# A 78-residue minibinder against the minor tail protein of Ceetrepovirus

Target, the minor tail protein from Ceetrepovirus (possibly one domain of it): MAVAQLIETDLLELTQLARSNQGRKIAHNTYIHAGSHGLELTYHGNRIMFKPYGGLHYEMTNAGWHTVTTAGRLHQLTRANGGGMVNIKGGVMRYISPSGTVHEMIVPLLIDMRTGEVINP

Binder, the starting design: SRALAEEDARFLIEVLPAQIARGVPLSKRKLSRVLRLAAESGNGELADKARAIVENVPNISPEDKARLLARFEEWRRQ

Structure prediction before any mutation:
């Protein structure tokens, strides 16, 4: 239910929604909040995405959880925003950019919304 | 406000052509949104760029493009 709707909603639309509704639940254990510096998206109370106002990028992290459920949520969110894929291999979550470059999710990744490529390798 | 519409329109105008070039599918809803924001901004340059994005998107029928652009011109006249 909520996961399919999240797939079709990009971060700019979520920012507008959070501003007009003072933050809200958008899916199971998933919340948005329009902070002072950008949109914050939390899953199970952990920030997993941050979109700064006026920027052409967003930050993505698994908040230290290398789990299938977190990977699934991040995968849906990156695909909805023109990005690549998220999966787990060998117990490590990774982002596979549209160019095919593999990035292990050990630190937060900055992702360019135009290309889906990681800015901070 | 007009300033917020301009900021959001500039964002989409910067992002969407690159995504289209990579084959990212775009919905009619998102195309309508870039047109509405460009019209609300009152900035003719942004309006021209938004129109060009919609005219050149590959996976939207000419009929749907015509409807989107007709609605866009109505917004601009208001």
């Amino acid at each position: 239910m909520a996961v399919a709707q999240l797939i079709e909603t990009d971060l700019l639309e979520l920012t507008q929604l959070a501003r007009s509704n003072q933050g809200r639940k958008i899916a199971h254990n998933t919340y948005i909040h329009a902070g002072s510096h950008g949109l914050e998206l939390t899953y199970h109370g952990n920030r997993i995405m941050f979109k700064p106002y006026g920027g052409l990028h967003y930050e993505m992290t698994n908040a230290g959880w290398h789990t299938v459920t977190t990977a699934g949520r991040l995968h849906q969110l990156t695909r909805a925003n023109g990005g690549g894929m998220v999966n787990i291999k060998g117990g490590v979550m990774r982002y596979i950019s549209p160019s095919g470059t593999v990035h292990e999710m050990i630190v937060p990744l900055l992702i360019d919304m135009r290309t889906g490529e990681v800015i901070n390798p | 406000s007009r300033a917020l519409a301009e900021e959001d329109a500039r964002f989409l105008i910067e992002v969407l052509p690159a995504q289209i070039a990579r084959g990212v599918p775009l919905s009619k809803r998102k195309l309508s949104r870039v047109l509405r924001l460009a019209a609300e901004s009152g900035n003719g340059e942004l309006a021209d760029k938004a129109r060009a994005i919609v005219e050149n998107v590959p996976n939207i029928s000419p009929e749907d493009k015509a409807r989107l652009l007709a609605r866009f011109e109505e917004w601009r006249r208001q």

No binding was measured here; the structures and the rankings alike came out of a structure prediction model.

The target site combined a helical stretch, including L12, E13, Q16 and R19, with loops that brought in D10, G54, L56, G82 and the run from M113 to T115. In the starting model, the binder's first helix covered much of this surface. Its F11 packed against the target's K51, L56 and M113, while V15 and A18 lay farther along, near M113 and R114. Two longer polar side chains, Q19 and R22, hydrogen-bonded to the target's backbone. The binder's second helix supplied positive charge: R29 and R33 formed salt bridges with the target's E13, and K30 formed one with D10. Both chains have a leucine at position 12, and in this model the two touched.

1. The first variant carried two helix 1 mutations, F11->Y and A18->V. It ranked about the same as the starting design, which therefore remained the working design. Y11 kept its packing on the target's K51 and M113 but lost L56, while V18 still packed on R114, as A18 had. Nearby, the binder's E7 gained packing on Y53 and a hydrogen bond to the backbone of G54. Tyrosine is still aromatic but adds a polar hydroxyl, so a modest change at this partly greasy spot seems reasonable.

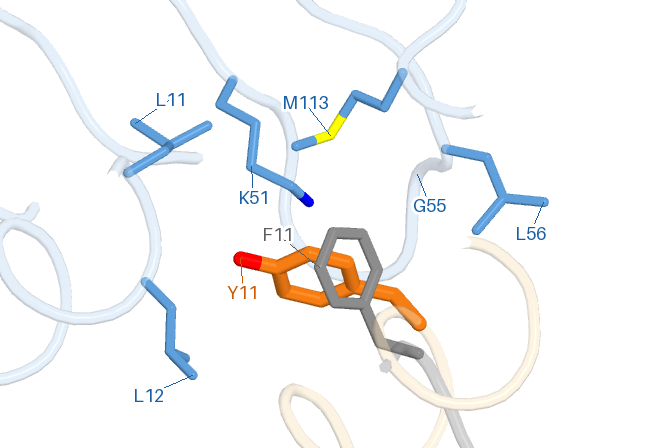
Close-up of F11->Y, with the old side chain gray, the new one orange and the target's L11, L12, K51, G55, L56 and M113 blue. Here and below, any dashes link polar atoms that lie close in one sampled model; the text follows the consensus of the predictions, so the two can differ.

2. The next variant paired L12->V with A18->L, again in helix 1. It ranked far worse, and the working design was unchanged. Before the change, the binder's L12 packed on the target's L12, and A18 packed on R114. The model could not place the variant with any confidence, so its new contacts cannot be read. Leucine is bulkier than the valine accepted at position 18 in the previous variant, and crowding is one possible cause, but the pair does not show which mutation did the harm.

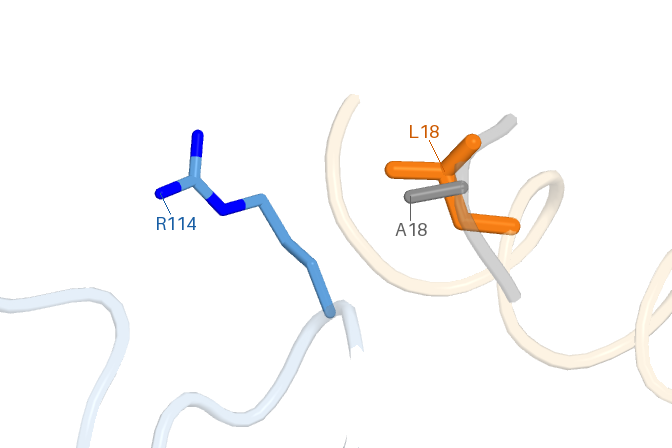
Close-up of A18->L beside the target's R114.

3. Two polar anchors of helix 1 changed together in Q19->K and R22->F. This variant ranked far worse and was not carried forward. In the working design, Q19 hydrogen-bonded to the backbone of the target's M113, while R22 did the same with G82, R114 and T115 and also packed on T115. No trustworthy placement emerged for the variant. Phenylalanine's side chain cannot form R22's hydrogen bonds, which probably hurt, though the share owed to Q19->K stayed unknown.

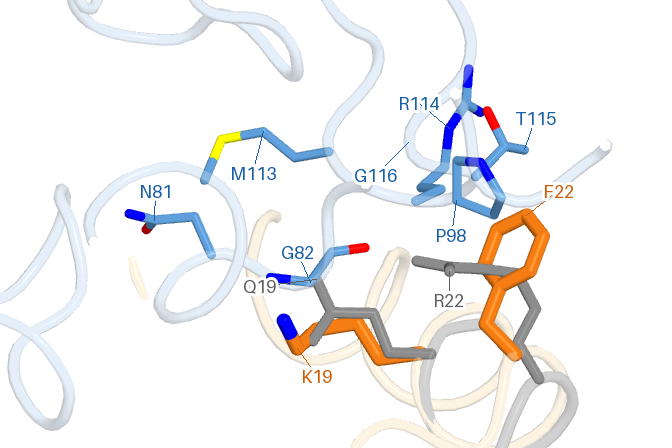
Close-up of R22->F and Q19->K, laid onto the earlier design's pose, with the target's N81, G82, P98, M113, R114, T115 and G116.

4. Q19->S tested position 19 alone. It ranked far worse, so the working design stood. Here the result belongs to a single residue: with Q19 replaced, the model lost its confident placement of the binder. Serine is polar too, but much shorter than glutamine, and it probably could not reach the backbone of the target's M113 as Q19 had.

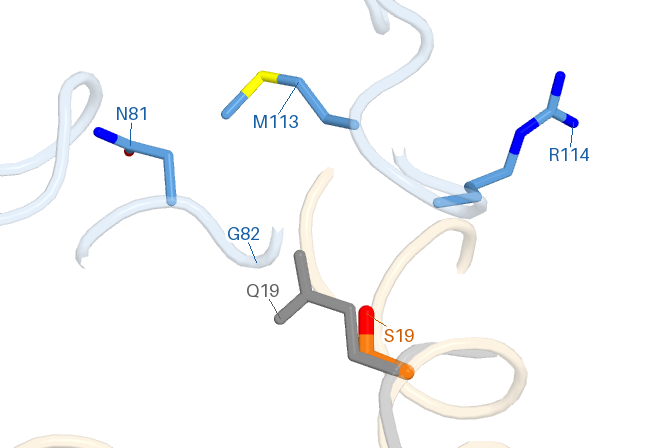
Close-up of Q19->S, laid onto the earlier design's pose, with the target's N81, G82, M113 and R114.

5. Attention moved to helix 2 with R29->S and R33->F. The variant ranked about the same, and the working design was kept. Both arginines had formed salt bridges with the target's E13. S29 made only a glancing contact there, whereas F33 packed on E13 and Q16. Elsewhere, the binder's D8 lost its packing on the target's L12. The new packing by a large aromatic side chain may have offset the lost charge pairing, although the two mutations were not separated.

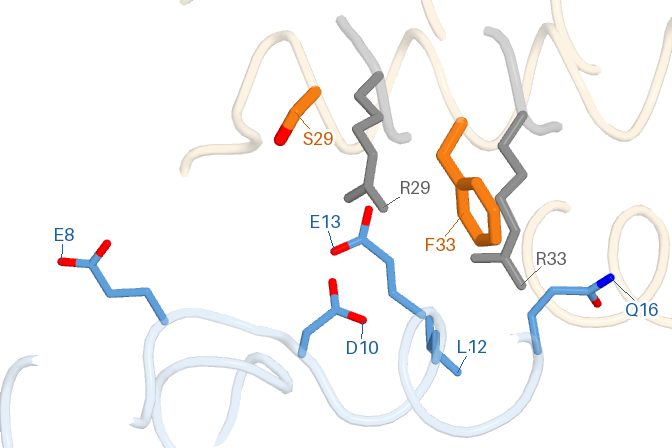
Close-up of R33->F and R29->S, with the target's E8, D10, L12, E13 and Q16.

6. Methionine entered both helices through L12->M and R33->M. There was little to separate this variant from the working design in rank, and it was not adopted. M12 still packed on the target's L12. M33 kept its packing on E13 but gave up the salt bridge and the contact with the target's L12. Methionine is flexible and mostly nonpolar, which may be why it could preserve some packing at both positions.

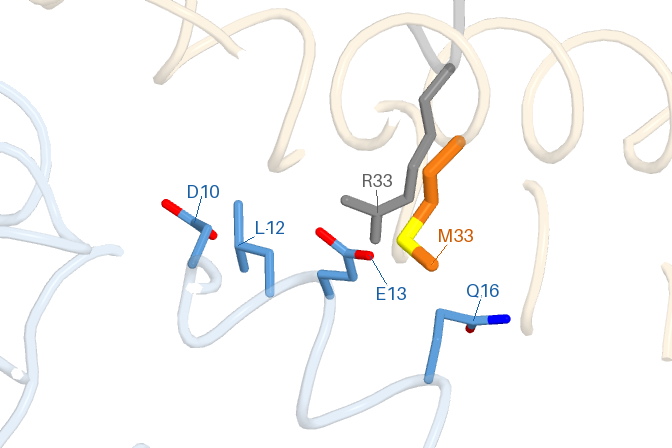
Close-up of R33->M, with the target's D10, L12, E13 and Q16.

7. V15->R placed a long, charged side chain in the middle of helix 1. It ranked far worse, leaving the working design in place. V15 had packed on the target's M113 and R114, and the model gave no reliable pose once it was replaced. Arginine is much larger than valine and carries the same positive charge as the neighboring R114, so crowding, repulsion or both may have been at work.

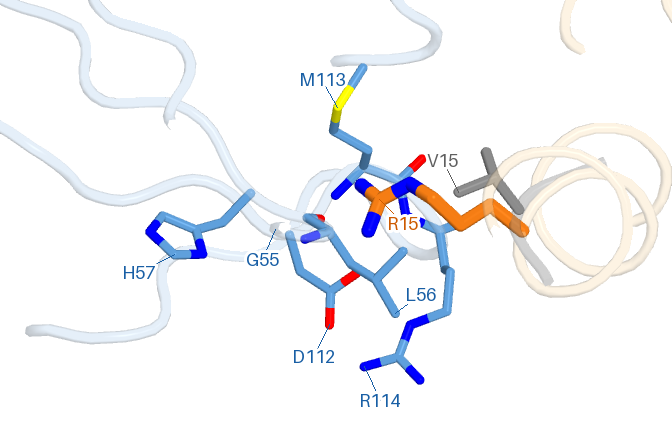
Close-up of V15->R, laid onto the earlier design's pose, with the target's G55, L56, H57, D112, M113 and R114.

8. V15->W tried bulk without charge at the same position. It too ranked far worse, and the working design did not change. Again, the prediction failed to settle on a dependable arrangement against M113 and R114. Tryptophan is nonpolar over most of its surface, so charge alone cannot account for both failures at position 15. Excess size is the simpler inference that fits the two.

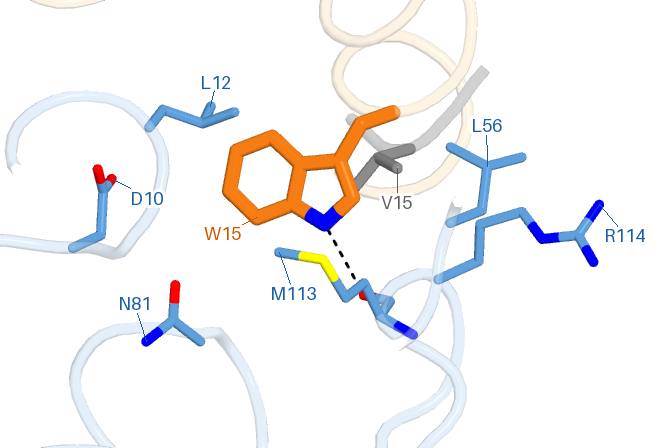
Close-up of V15->W, with the target's D10, L12, L56, N81, M113 and R114.

9. The next pair was L4->D and Q19->L, both in helix 1. It ranked far worse and was set aside. L4 had no steady contact with the target, while Q19 still held its hydrogen bond to the backbone of M113. The variant's pose was too uncertain to interpret. Leucine is close to glutamine in size but its side chain cannot hydrogen-bond, which probably mattered, though L4->D may have contributed.

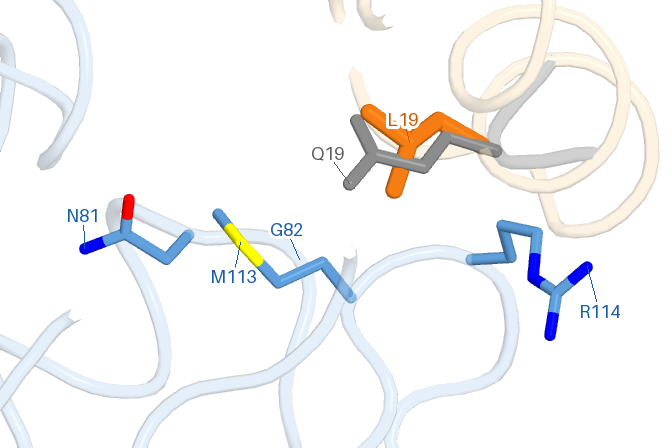
Close-up of Q19->L, laid onto the earlier design's pose, with the target's N81, G82, M113 and R114.

10. L37->N in helix 2 was combined with V57->A in a loop. This variant ranked better and became the working design. Neither residue had a steady contact with the target before or after, so direct contacts do not explain the gain. The whole pose shifted, however. E7 gained packing on G54 and a hydrogen bond to its backbone, and S27 hydrogen-bonded to the target's E8. In exchange, D8 lost its packing on the target's L12, and R33 lost its salt bridge with E13.

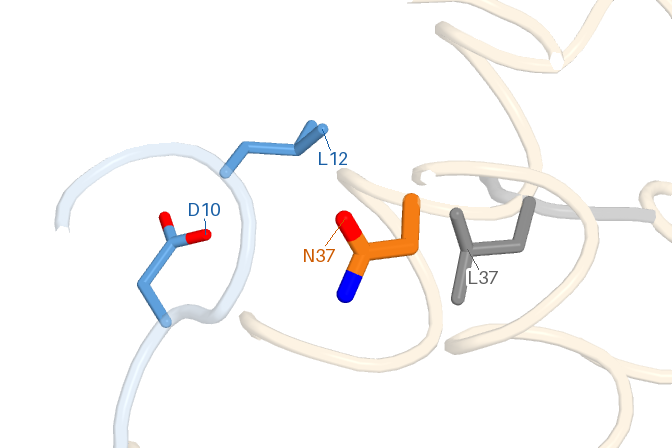
Close-up of L37->N, with the target's D10 and L12.

11. On this new background came L12->Q and R22->F. The variant ranked far worse, and the working design remained as it was. After the shift, the binder's L12 packed on the target's I7, while R22 retained its hydrogen bonds to the backbone of G82, R114 and T115. No confident model of the variant was obtained. As before, phenylalanine could not supply those bonds, but polar Q12 replaced a greasy residue at the same time, so the blame cannot be divided.

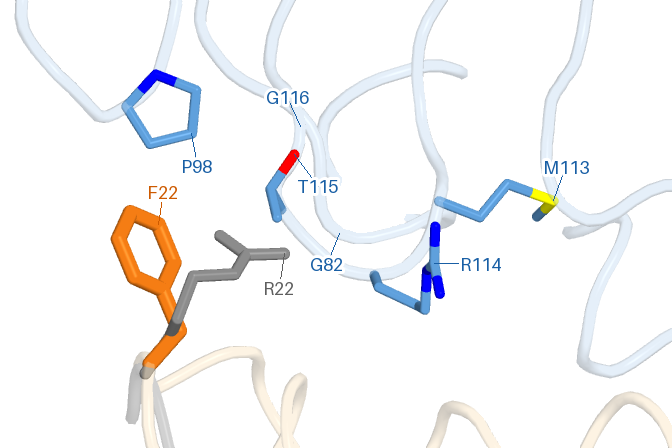
Close-up of R22->F, laid onto the earlier design's pose, with the target's G82, P98, M113, R114, T115 and G116.

12. F11->V reduced the size of a central helix 1 side chain. It ranked better and was carried forward as the working design. F11 had packed on the target's I7, K51, L56 and M113; V11 packed on L12, G54 and L56 instead. The pose shifted again, and helix 2 lost some contacts: K30 with E8, and R33 with T9. A smaller nonpolar side chain may have let the helix settle better here, even with fewer contacts elsewhere.

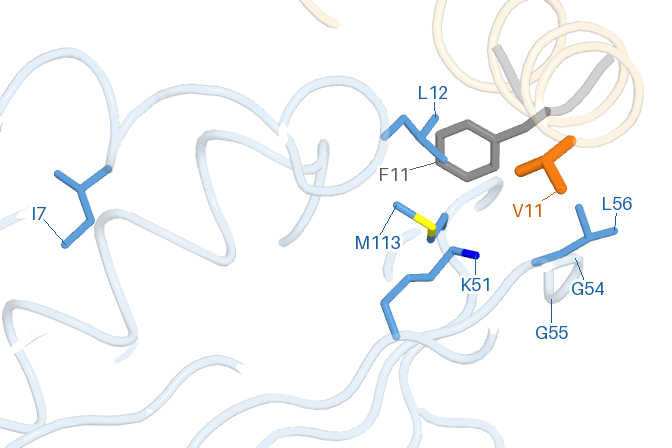
Close-up of F11->V, with the target's I7, L12, K51, G54, G55, L56 and M113.

13. R22->S stood alone. It ranked far worse, so the working design held. R22's hydrogen bonds to the backbone of G82, R114 and T115 disappeared along with its packing on T115, and S22 merely brushed R114. Serine is short and uncharged, and it probably could not span the distance that arginine did. With no second mutation, this large predicted loss traces to position 22 itself.

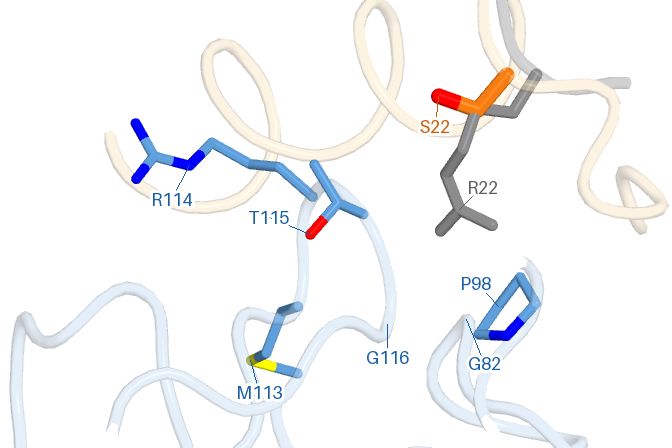
Close-up of R22->S, with the target's G82, P98, M113, R114, T115 and G116.

14. The same R22->S was then joined by Q19->N. This variant also ranked far worse and was dropped. In the working design, Q19 now hydrogen-bonded to the backbone of both N81 and M113. The model could not position the double variant confidently. Because R22->S was already very damaging alone, the result says little about Q19->N, although asparagine is shorter than glutamine.

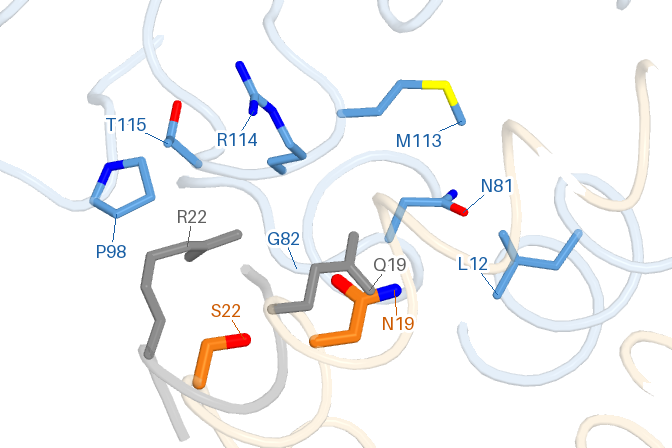
Close-up of R22->S and Q19->N, with the target's L12, N81, G82, P98, M113, R114 and T115.

15. V11->A trimmed position 11 further. It ranked worse, though not drastically so, and V11 was retained. V11 had packed on the target's L12, G54 and L56, whereas A11 made only slight contact with L56. K30 gained a hydrogen bond to the backbone of A80, which evidently did not make up the difference. Alanine is probably too small to fill the space that valine occupied.

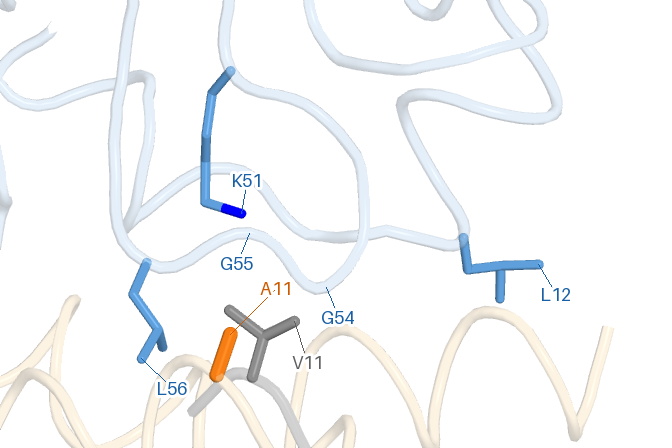
Close-up of V11->A, with the target's L12, K51, G54, G55 and L56.

16. Helix 2 changed at neighboring positions with S32->A and R33->L. The variant ranked better and became the working design. S32 had no steady contact with the target, and neither did A32. R33 had packed only on Q16 by this stage, while L33 packed on both E13 and Q16, and D8 in helix 1 gained a hydrogen bond to Q16. Leucine's nonpolar side chain may suit this packing role, but a contribution from S32->A cannot be excluded.

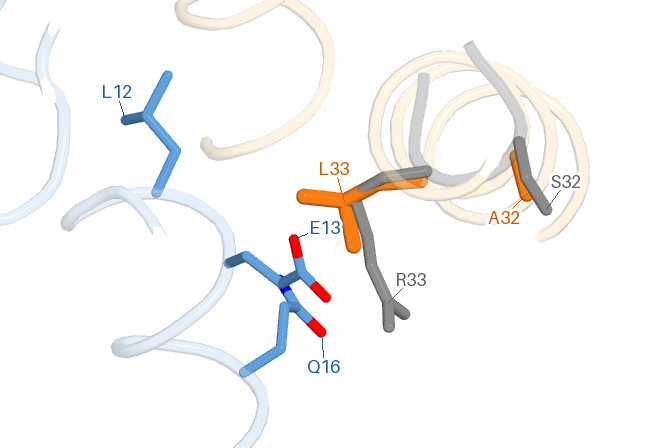
Close-up of R33->L and S32->A, with the target's L12, E13 and Q16.

17. K30->Q and L33->K altered the same helix. The variant ranked worse, and the working design was left alone. K30 had packed on D10 and formed a salt bridge with it; Q30 had no steady contact with the target. L33 had packed on E13 and Q16, while K33 made just a faint contact with D10. Glutamine has no charge to pair with D10, a likely part of the loss, but the two mutations were not tested apart.

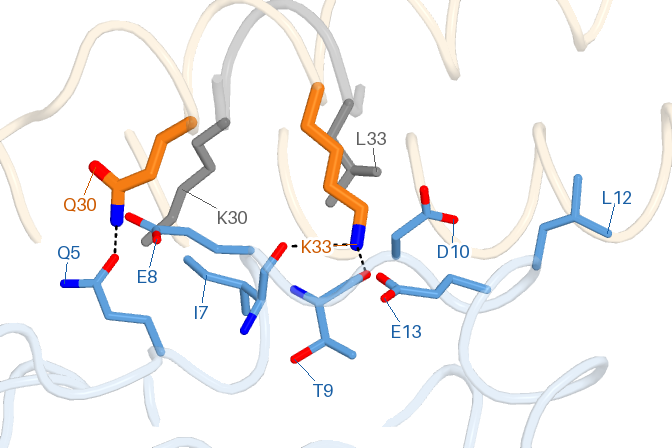
Close-up of L33->K and K30->Q, with the target's Q5, I7, E8, T9, D10, L12 and E13.

The best design overall was the one carrying F11->V, S32->A, R33->L, L37->N and V57->A: SRALAEEDARVLIEVLPAQIARGVPLSKRKLALVLRNAAESGNGELADKARAIVENAPNISPEDKARLLARFEEWRRQ

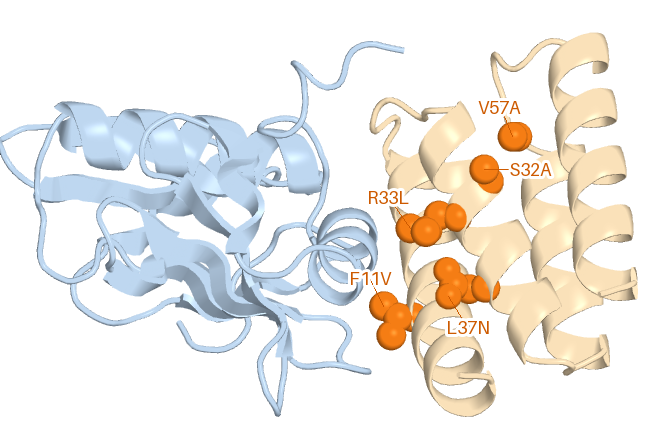
The whole final complex, with the target pale blue, the binder pale orange and the side chains that differ from the start shown as orange spheres.

It ranked far better than the starting design, and its interface was predicted with confidence. D8 now formed a salt bridge with the target's R19 and a hydrogen bond with Q16, and N37 also hydrogen-bonded to Q16.

For this target, the predictions favor keeping two long polar side chains on helix 1. R22 reaches the backbone of G82, R114 and T115, and Q19 reaches that of N81 and M113. Serine alone was very damaging at either position, and no other replacement there, always tested with a partner, fared better.

Between the target's L12, G54 and L56, position 11 favors a mid-sized nonpolar side chain: valine ranked above both phenylalanine and alanine. Position 15, against L12 and M113, also favors valine, and very large residues are best avoided. On helix 2, K30 is worth keeping opposite D10, and position 33 appears to favor nonpolar packing on E13 and Q16, though both lessons rest on paired mutations. The benefit of L37->N with V57->A remains unexplained by direct contacts, a reminder that residues outside the interface can also change the predicted result.